Engineer: A lone tryptophan sits in a loop near the N-terminus of our target, a CpXC domain-containing protein from Clostridia. The binder is a 94-residue minibinder.

The target sequence is: MGLWGKDIARTKYVGQVYVDQLSSVKKEKETLQRIAVRCENCGNNDYYSIYETSRLFRVLNISLVQCDTVYYFSCPECNFGFKLELEEFKVLEQIALINSKYLEGHISKSEFESSLRSM

The starting binder is: QRLSISERFDIVVVRVAILKERGKHRKAVERLLRFLRLERQGREDEIDEMLAEDADDDAETQAEIARFMAENPGAGKPESDEDIDEMIAELEAQ

Computed backbone of the complex, before any changes:
Amino acid sequence: MGLWGKDIARTKYVGQVYVDQLSSVKKEKETLQRIAVRCENCGNNDYYSIYETSRLFRVLNISLVQCDTVYYFSCPECNFGFKLELEEFKVLEQIALINSKYLEGHISKSEFESSLRSM
Amino acid sequence: QRLSISERFDIVVVRVAILKERGKHRKAVERLLRFLRLERQGREDEIDEMLAEDADDDAETQAEIARFMAENPGAGKPESDEDIDEMIAELEAQ
């Protein structure tokens, strides 16, 4: 009670992973085997969103300390989602980063395709 | 054995919180800003020097560091550089 302010929840959008990318990676990585390729609730076969949730402790009136971090894989059509294990998140985060770089114009289509293949 | 960056951050945060509790707000802000700026620049050896300068924590401070780490496993700084830059800007405004 004494040293810390009240914690607050934060939800951060990490990025997105397309179903065809997930299908391709699942053929080569056992890490993702429990993750269904299409949404089990609505049948969505386009893409999934990745979210990070955490608690932040305040020090000096700013939110400084991050704890209890959990990653979610979520269907944007119906909001059905589930918790990712850390090892699953690490793989999916790499895909999401490559997608974000391409969508934001930071890498060429050739670089985008090469990055996905080298995973 | 060298401490992880998360462990070093946790130590700094507890020391800073205690400085604030003891009425030393400017020193607390200065210490945290120094850590964050060095981390942002990747100057790990200077972080270790900073921690060593404060190595004579009193028994109360040492106990609070141990308690914080035991109660908050996995606690640490936000990972993104953008979050660190926001923290620096907010502290500079104080």

Analyst: Every structure and outcome we discuss is computed, so nothing said about binding is a measurement.

Engineer: What does Met87Ala do, in the binder's fifth helix?

Analyst: The starting design has no reliable placement on the target, so Met87 has no known partners. The mutant is a far better predicted binder and becomes the baseline. Ala87 only grazes target Ile62 and Leu64, so the gain may come from removing bulk that obstructs docking.

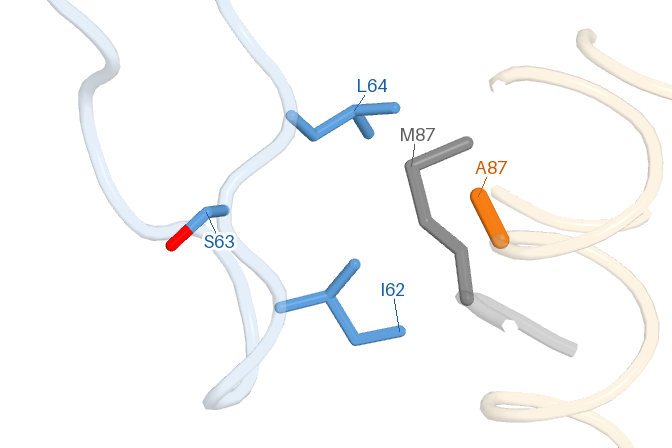
Met87Ala near target Ile62 and Leu64, with the old side chain gray, the new one orange and target residues blue. Dashes in these pictures mark polar contacts in a single prediction; the text goes by what most predictions agree on, which may be fewer bonds.

Engineer: And Glu21Arg, in the first helix?

Analyst: Glu21 rests against target Leu3. Predicted affinity falls sharply, and the baseline stays. The mutant has no dependable docking position, and that one contact doesn't explain why.

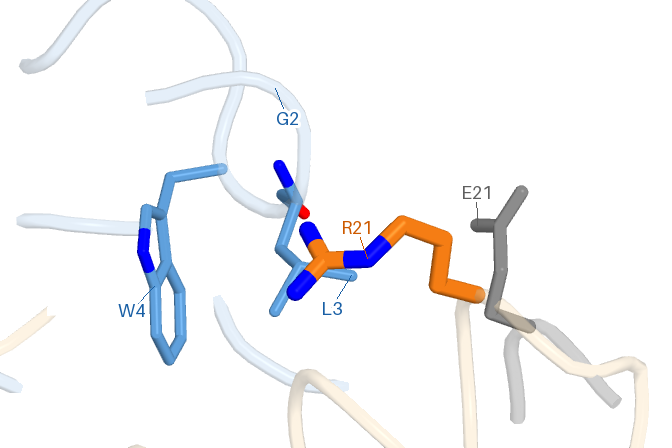
Glu21Arg overlaid on the earlier pose, by target Leu3 and Trp4.

Engineer: What about Asp10Leu/Ala17Leu/Glu21Arg, all in that helix?

Analyst: Asp10 has no steady partner, Ala17 meets target Leu3 and Trp4, and Glu21 meets Leu3. The modelled interface improves, making this the baseline. Leu10 reaches target Val65, Leu17 adds Val59, and Arg21 just brushes Leu3. Elsewhere, binder Leu32 picks up Val59 and Asn72 picks up Cys67. The leucines plausibly bury more hydrophobic surface, though neither is isolated. Arg21, harmful alone, is tolerated in their company.

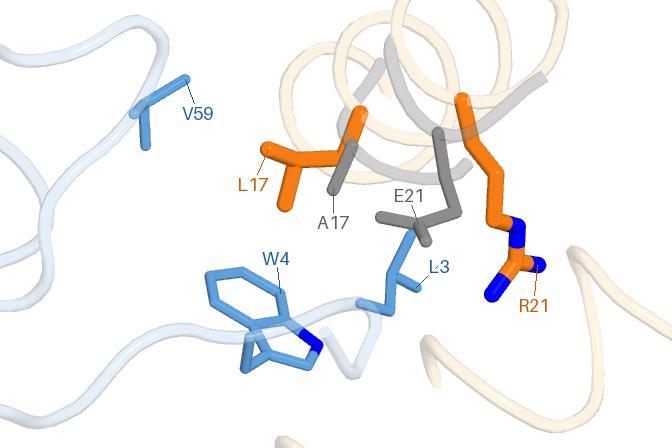
Ala17Leu and Glu21Arg beside target Leu3, Trp4 and Val59.

Engineer: How does Leu17Phe/Lys77Val/Glu90Val fare?

Analyst: Leu17 covers target Leu3, Trp4 and Val59, Lys77 in the binder's loop skims Gln66, and Glu90 in the fifth helix leans on Ile62. The predicted effect is strongly negative, so we keep the baseline. No trustworthy pose emerges. A rigid ring may fit poorly at 17, but either valine could also be responsible.

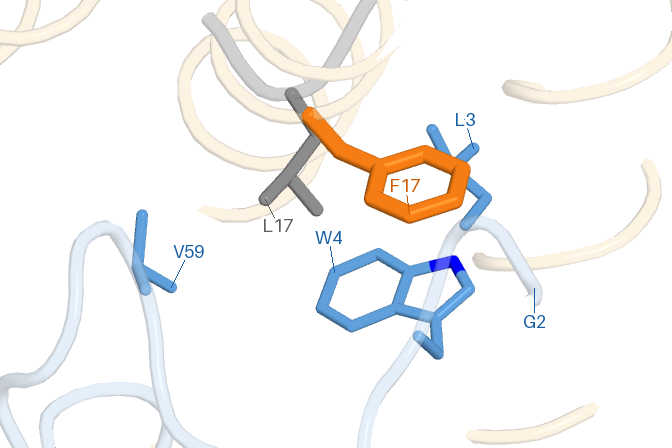
Leu17Phe overlaid on the earlier pose, with target Leu3, Trp4 and Val59.

Engineer: Take Glu64Asp/Phe68Tyr/Ala87Phe.

Analyst: In the fourth helix, Glu64 touches target Leu3, while Phe68 nestles among Trp4, Phe57, Val65 and Cys67. Ala87 lies at the edge of Ile62 and Leu64. This is a far poorer predicted binder, with no settled placement, and is dropped. Aspartate shortens the reach, tyrosine brings a hydroxyl into greasy surroundings, and phenylalanine restores bulk at 87. Any of these might hurt.

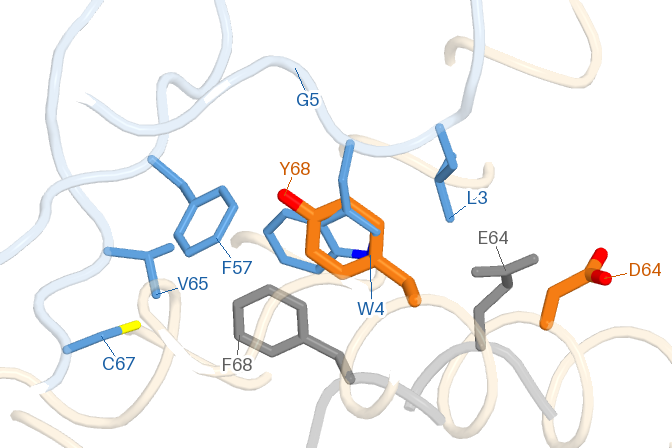
Phe68Tyr and Glu64Asp overlaid on the earlier pose, near target Leu3, Trp4, Phe57 and Val65.

Engineer: What happens with Lys20His/Leu32Ile/Thr61Val?

Analyst: Lys20 lies against target Leu60, Leu32 in the second helix spans Val59 and Leu64, and Thr61 in the fourth has no lasting contact. Predicted affinity rises, and this becomes the baseline. His20 keeps Leu60, Ile32 keeps only Leu64, and Val61 still has no steady partner. Binder Glu64 gains a hydrogen bond to target Trp4, while Leu17 loses Val59. A subtle repacking may help, but no single substitution can be credited.

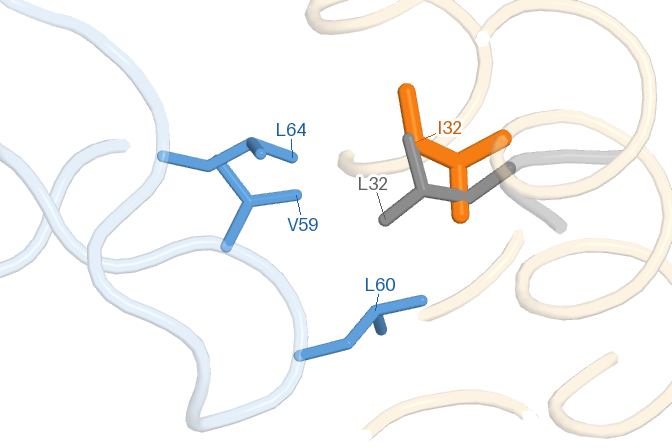
Leu32Ile with target Val59, Leu60 and Leu64.

Engineer: And Leu17Ser/Gly76Ser/Pro78Tyr?

Analyst: Leu17 sits on target Leu3 and Trp4. In the loop, Gly76 hydrogen-bonds backbone to backbone with Gln66, and Pro78 rests on Leu64. The modelled interface deteriorates badly, leaving the baseline in place. Ser76 keeps the backbone bond, and Tyr78 spreads over Leu56 and Ser63 through Gln66, hydrogen-bonding to Arg10 and the Leu64 backbone. Yet Ser17 loses Trp4, binder Glu64 loses its bond to Trp4, and Phe9 loses Val65. The new contacts apparently cannot make up for a loosened hydrophobic patch.

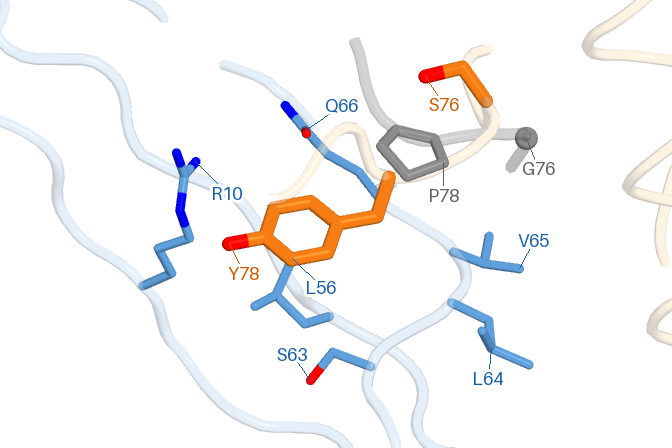
Pro78Tyr and Gly76Ser by target Arg10, Leu64 and Gln66.

Engineer: How about Phe9His/Glu64Arg/Phe68Ile?

Analyst: Phe9, in the first helix, contacts target Leu64 and Val65. Binder Glu64 touches Leu3 and bonds to Trp4, and Phe68 meets Trp4, Phe57 and Val65. The combination is predicted to impair binding severely and is set aside. Docking becomes uncertain, perhaps because two large hydrophobic rings and a hydrogen-bond acceptor go at once.

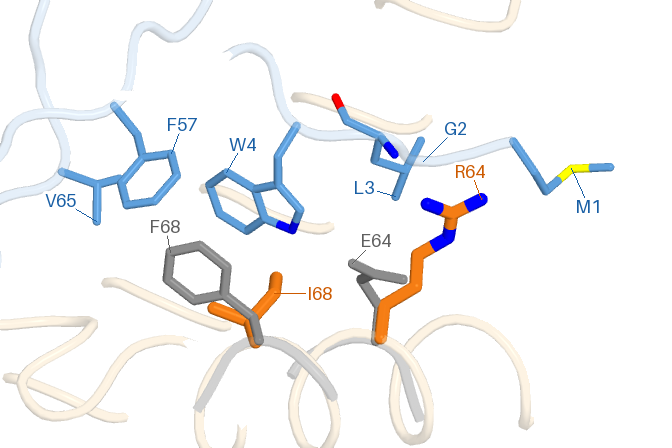
Phe68Ile and Glu64Arg overlaid on the earlier pose, near target Leu3, Trp4 and Phe57.

Engineer: What do you see for Leu17Gln/Glu79Phe/Asp83Glu?

Analyst: Leu17 covers target Leu3 and Trp4. Loop residue Glu79 lies along Gln66 and Thr69, its backbone bonded to Gln66. Asp83, in the fifth helix, forms salt bridges with Arg10 and Lys12, close to the like-charged Glu52. Predicted affinity falls steeply, so the baseline holds. Gln17 trades Trp4 for Val59, and Phe79 moves onto Leu64 and Gln66 without the backbone bond. Glu83 keeps the bridges and binder Lys77 gains one to Glu52, but Pro78 loses Leu64 and Ser80 its bond to Lys12. A displaced loop and less cover on Trp4 are both plausible causes.

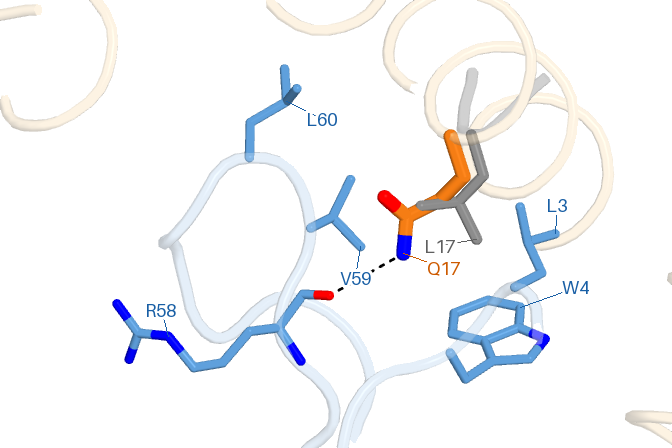
Leu17Gln beside target Leu3, Trp4 and Val59.

Engineer: What does Leu10Ile do alone?

Analyst: Leu10 presses on target Val65. The mutant is a poorer predicted binder and isn't kept. Ile10 still reaches Val65, while binder Leu17 regains Val59 and Arg21 loses Leu3. Branching next to the backbone may nudge the helix.

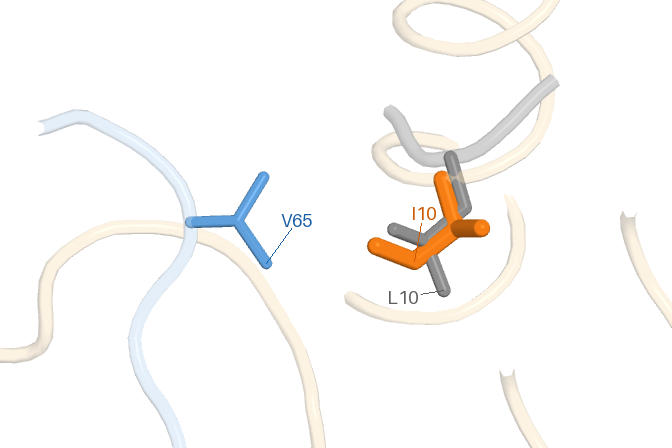
Leu10Ile against target Val65.

Engineer: And the charge reversal Glu79Lys?

Analyst: Glu79 has its backbone bond to target Gln66 and lies along Gln66 and Thr69. The predicted effect is about neutral, and the baseline stays. Lys79 preserves all of this, suggesting that the sign of the charge matters little here.

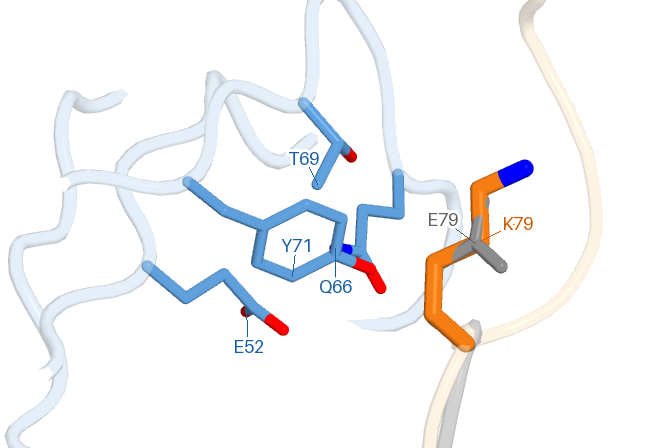
Glu79Lys near target Gln66 and Thr69.

Engineer: Next door, what about Pro78Ala?

Analyst: Pro78 sits on target Leu64. Predicted affinity falls a long way, and we keep proline. The mutant cannot be placed with confidence. Proline's ring probably both supplies packing and stiffens the loop between the residues that bond to target Gln66.

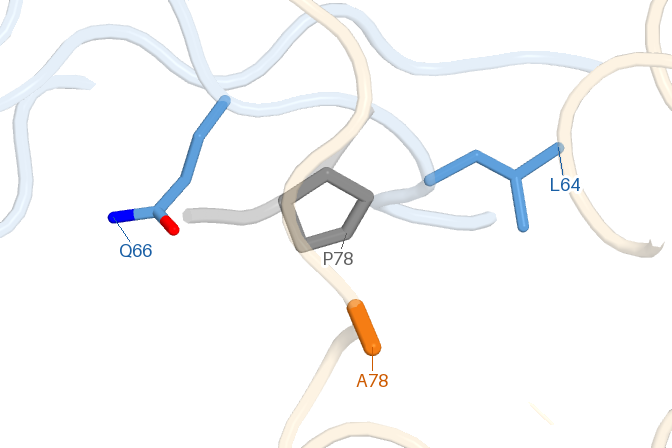
Pro78Ala with target Leu64 and Gln66.

Engineer: How does Asn72Trp turn out?

Analyst: Asn72, in the loop, hydrogen-bonds to target Arg55 and touches Phe57 and Cys67. The modelled interface deteriorates, so the baseline stands. Trp72 lies across those residues and Asp68, but the hydrogen bond is gone. Binder Val29 also loses Leu60, while Leu17 gains Val59. This partly charged edge seems to prefer a small polar partner.

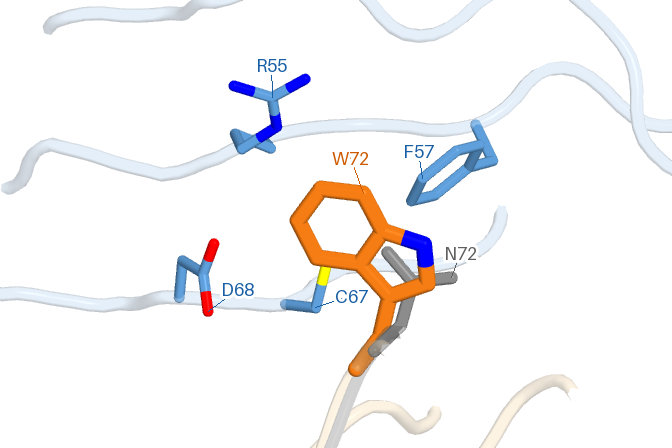
Asn72Trp among target Arg55, Phe57, Cys67 and Asp68.

Engineer: Consider Ile32Lys/Pro78Asp/Gln94Lys.

Analyst: Ile32 and Pro78 both contact target Leu64, and the C-terminal Gln94 hydrogen-bonds to the backbone of Leu60. The predicted effect is heavily negative, and none is adopted. No clear binding mode remains. Charges beside a leucine are probably costly, and losing the proline may be enough by itself.

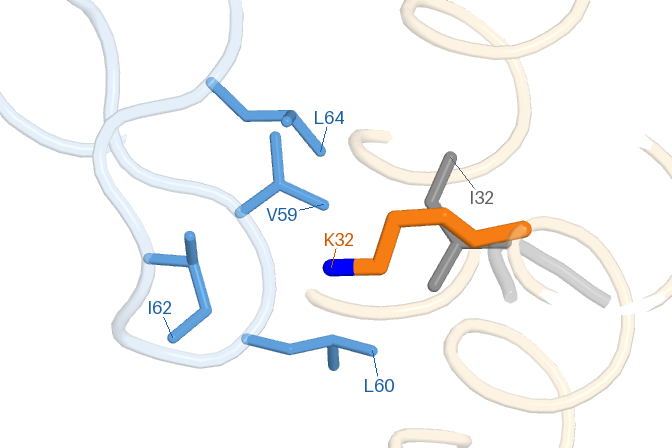
Ile32Lys overlaid on the earlier pose, near target Val59, Leu60 and Leu64.

Engineer: What about His20Asp?

Analyst: His20 leans on target Leu60. Predicted affinity is essentially unchanged, and histidine stays. Asp20 still meets Leu60, and binder Leu17 regains Val59. Lysine, histidine and aspartate all make this contact, which suggests a forgiving rim position.

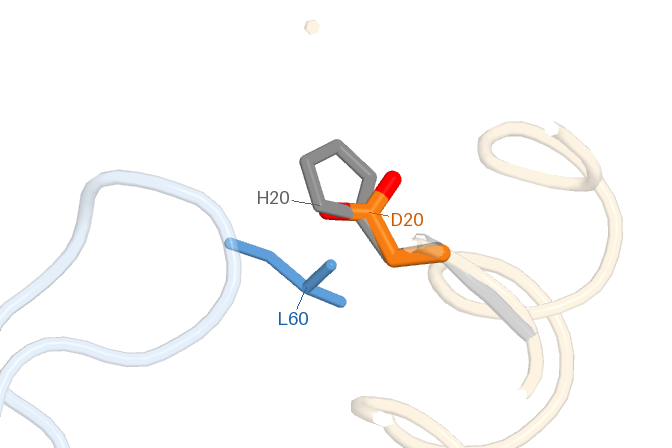
His20Asp beside target Leu60.

Engineer: And Glu79Leu?

Analyst: Glu79, again, runs along target Gln66 and Thr69 with its backbone bonded to Gln66. This substitution is predicted to impair binding greatly and is discarded. Leu79 turns to target Leu64, and the backbone bond disappears. Binder Pro78 loses Leu64, Ser80 loses Lys12 and Leu10 loses Val65, despite new contacts from Phe68 and Lys77. As with phenylalanine, a hydrophobic side chain seems to seek out Leu64 and pull the loop out of position.

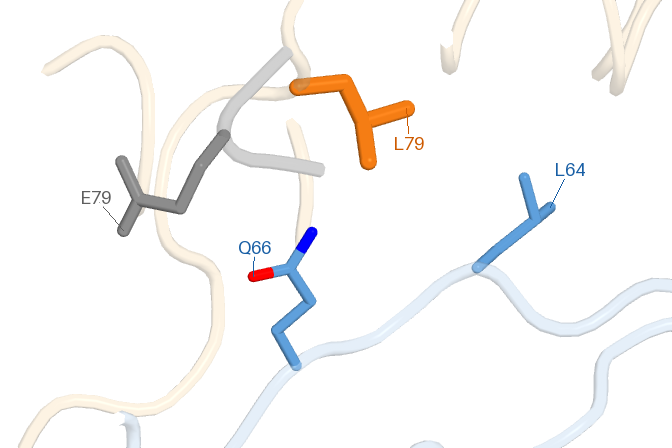
Glu79Leu near target Leu64 and Gln66, with the old binder overlaid on the new pose.

Engineer: How does Ala75Glu/Asp83Tyr/Glu90Asp compare?

Analyst: Loop residue Ala75 lightly brushes target Val65, Gln66 and Cys67. Asp83 pairs with Arg10 and Lys12, and Glu90 rests on Ile62. It is a much poorer predicted binder, so the baseline remains. Its placement is unresolved. Tyrosine cannot form those salt bridges, a likely cost, though crowding at 75 or shorter reach at 90 could contribute.

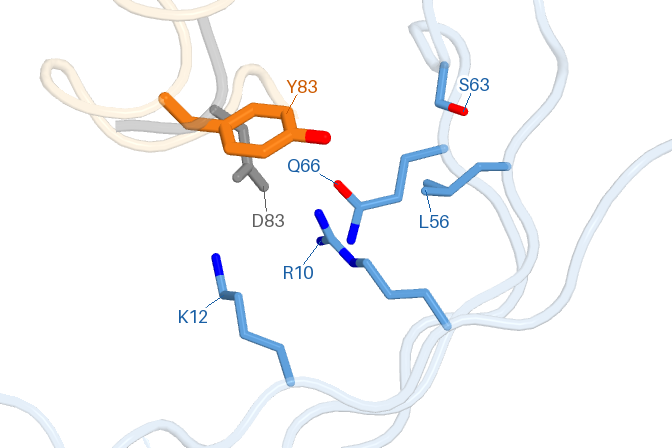
Asp83Tyr overlaid on the earlier pose, by target Arg10 and Lys12.

Engineer: And Leu10Ala/Leu17Phe/Glu71Arg?

Analyst: Leu10 meets target Val65, Leu17 meets Leu3 and Trp4, and Glu71 in the fourth helix grazes Arg55. Predicted affinity falls markedly, and the baseline is retained. No convincing complex forms. Reduced packing at 10, a bulky ring at 17 and repulsion between arginines are all possible reasons.

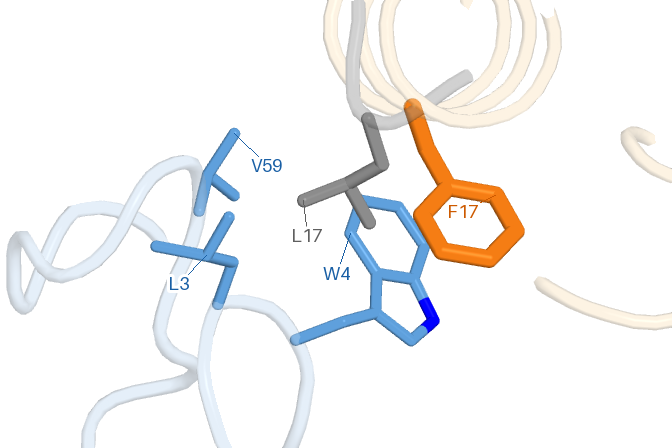
Leu17Phe with target Leu3, Trp4 and Val59.

Engineer: Which design comes out best overall?

Analyst: The one carrying Asp10Leu/Ala17Leu/Lys20His/Glu21Arg/Leu32Ile/Thr61Val/Met87Ala. It is a far better predicted binder than the start, with a confidently modelled interface.

Its sequence is: QRLSISERFLIVVVRVLILHRRGKHRKAVERILRFLRLERQGREDEIDEMLAEDADDDAEVQAEIARFMAENPGAGKPESDEDIDEAIAELEAQ

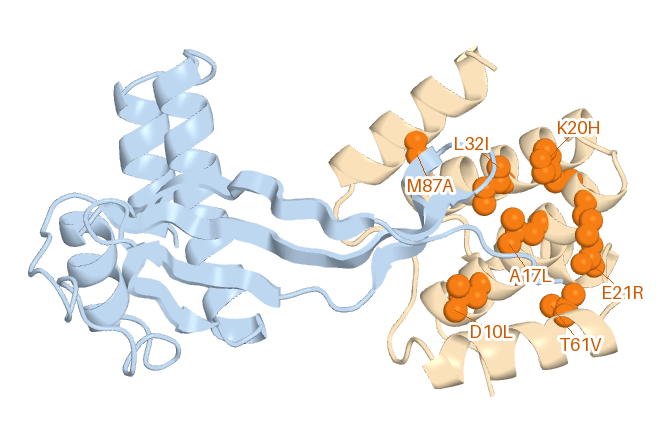
The final complex, with the target pale blue, the binder pale orange and side chains that differ from the start as orange spheres.

Engineer: So what does this target want from a binder?

Analyst: The predictions favor hydrophobic cover for target Leu3, Trp4, Phe57, Val59, Leu60, Ile62, Leu64 and Val65. On the binder, that means leucines at 10 and 17, phenylalanines at 9 and 68, and aliphatic residues at 13, 32 and 91, with a small residue at 87. Many of these preferences rest on combined substitutions or on contacts alone.

Around that core, the models favor specific polar pairings: binder Glu64 with target Trp4, Asn72 with Arg55, Ser80 with Lys12, and an acid at 83 with Arg10 and Lys12. The loop should keep Pro78 and its backbone bonds from 76 and 79 to target Gln66. Position 79 accepts a long side chain of either charge, and 20 looks tolerant. The predictions argue against hydrophobic residues at 79, replacing Pro78, isoleucine at 10, and trading the hydrogen bond at 72 for bulk.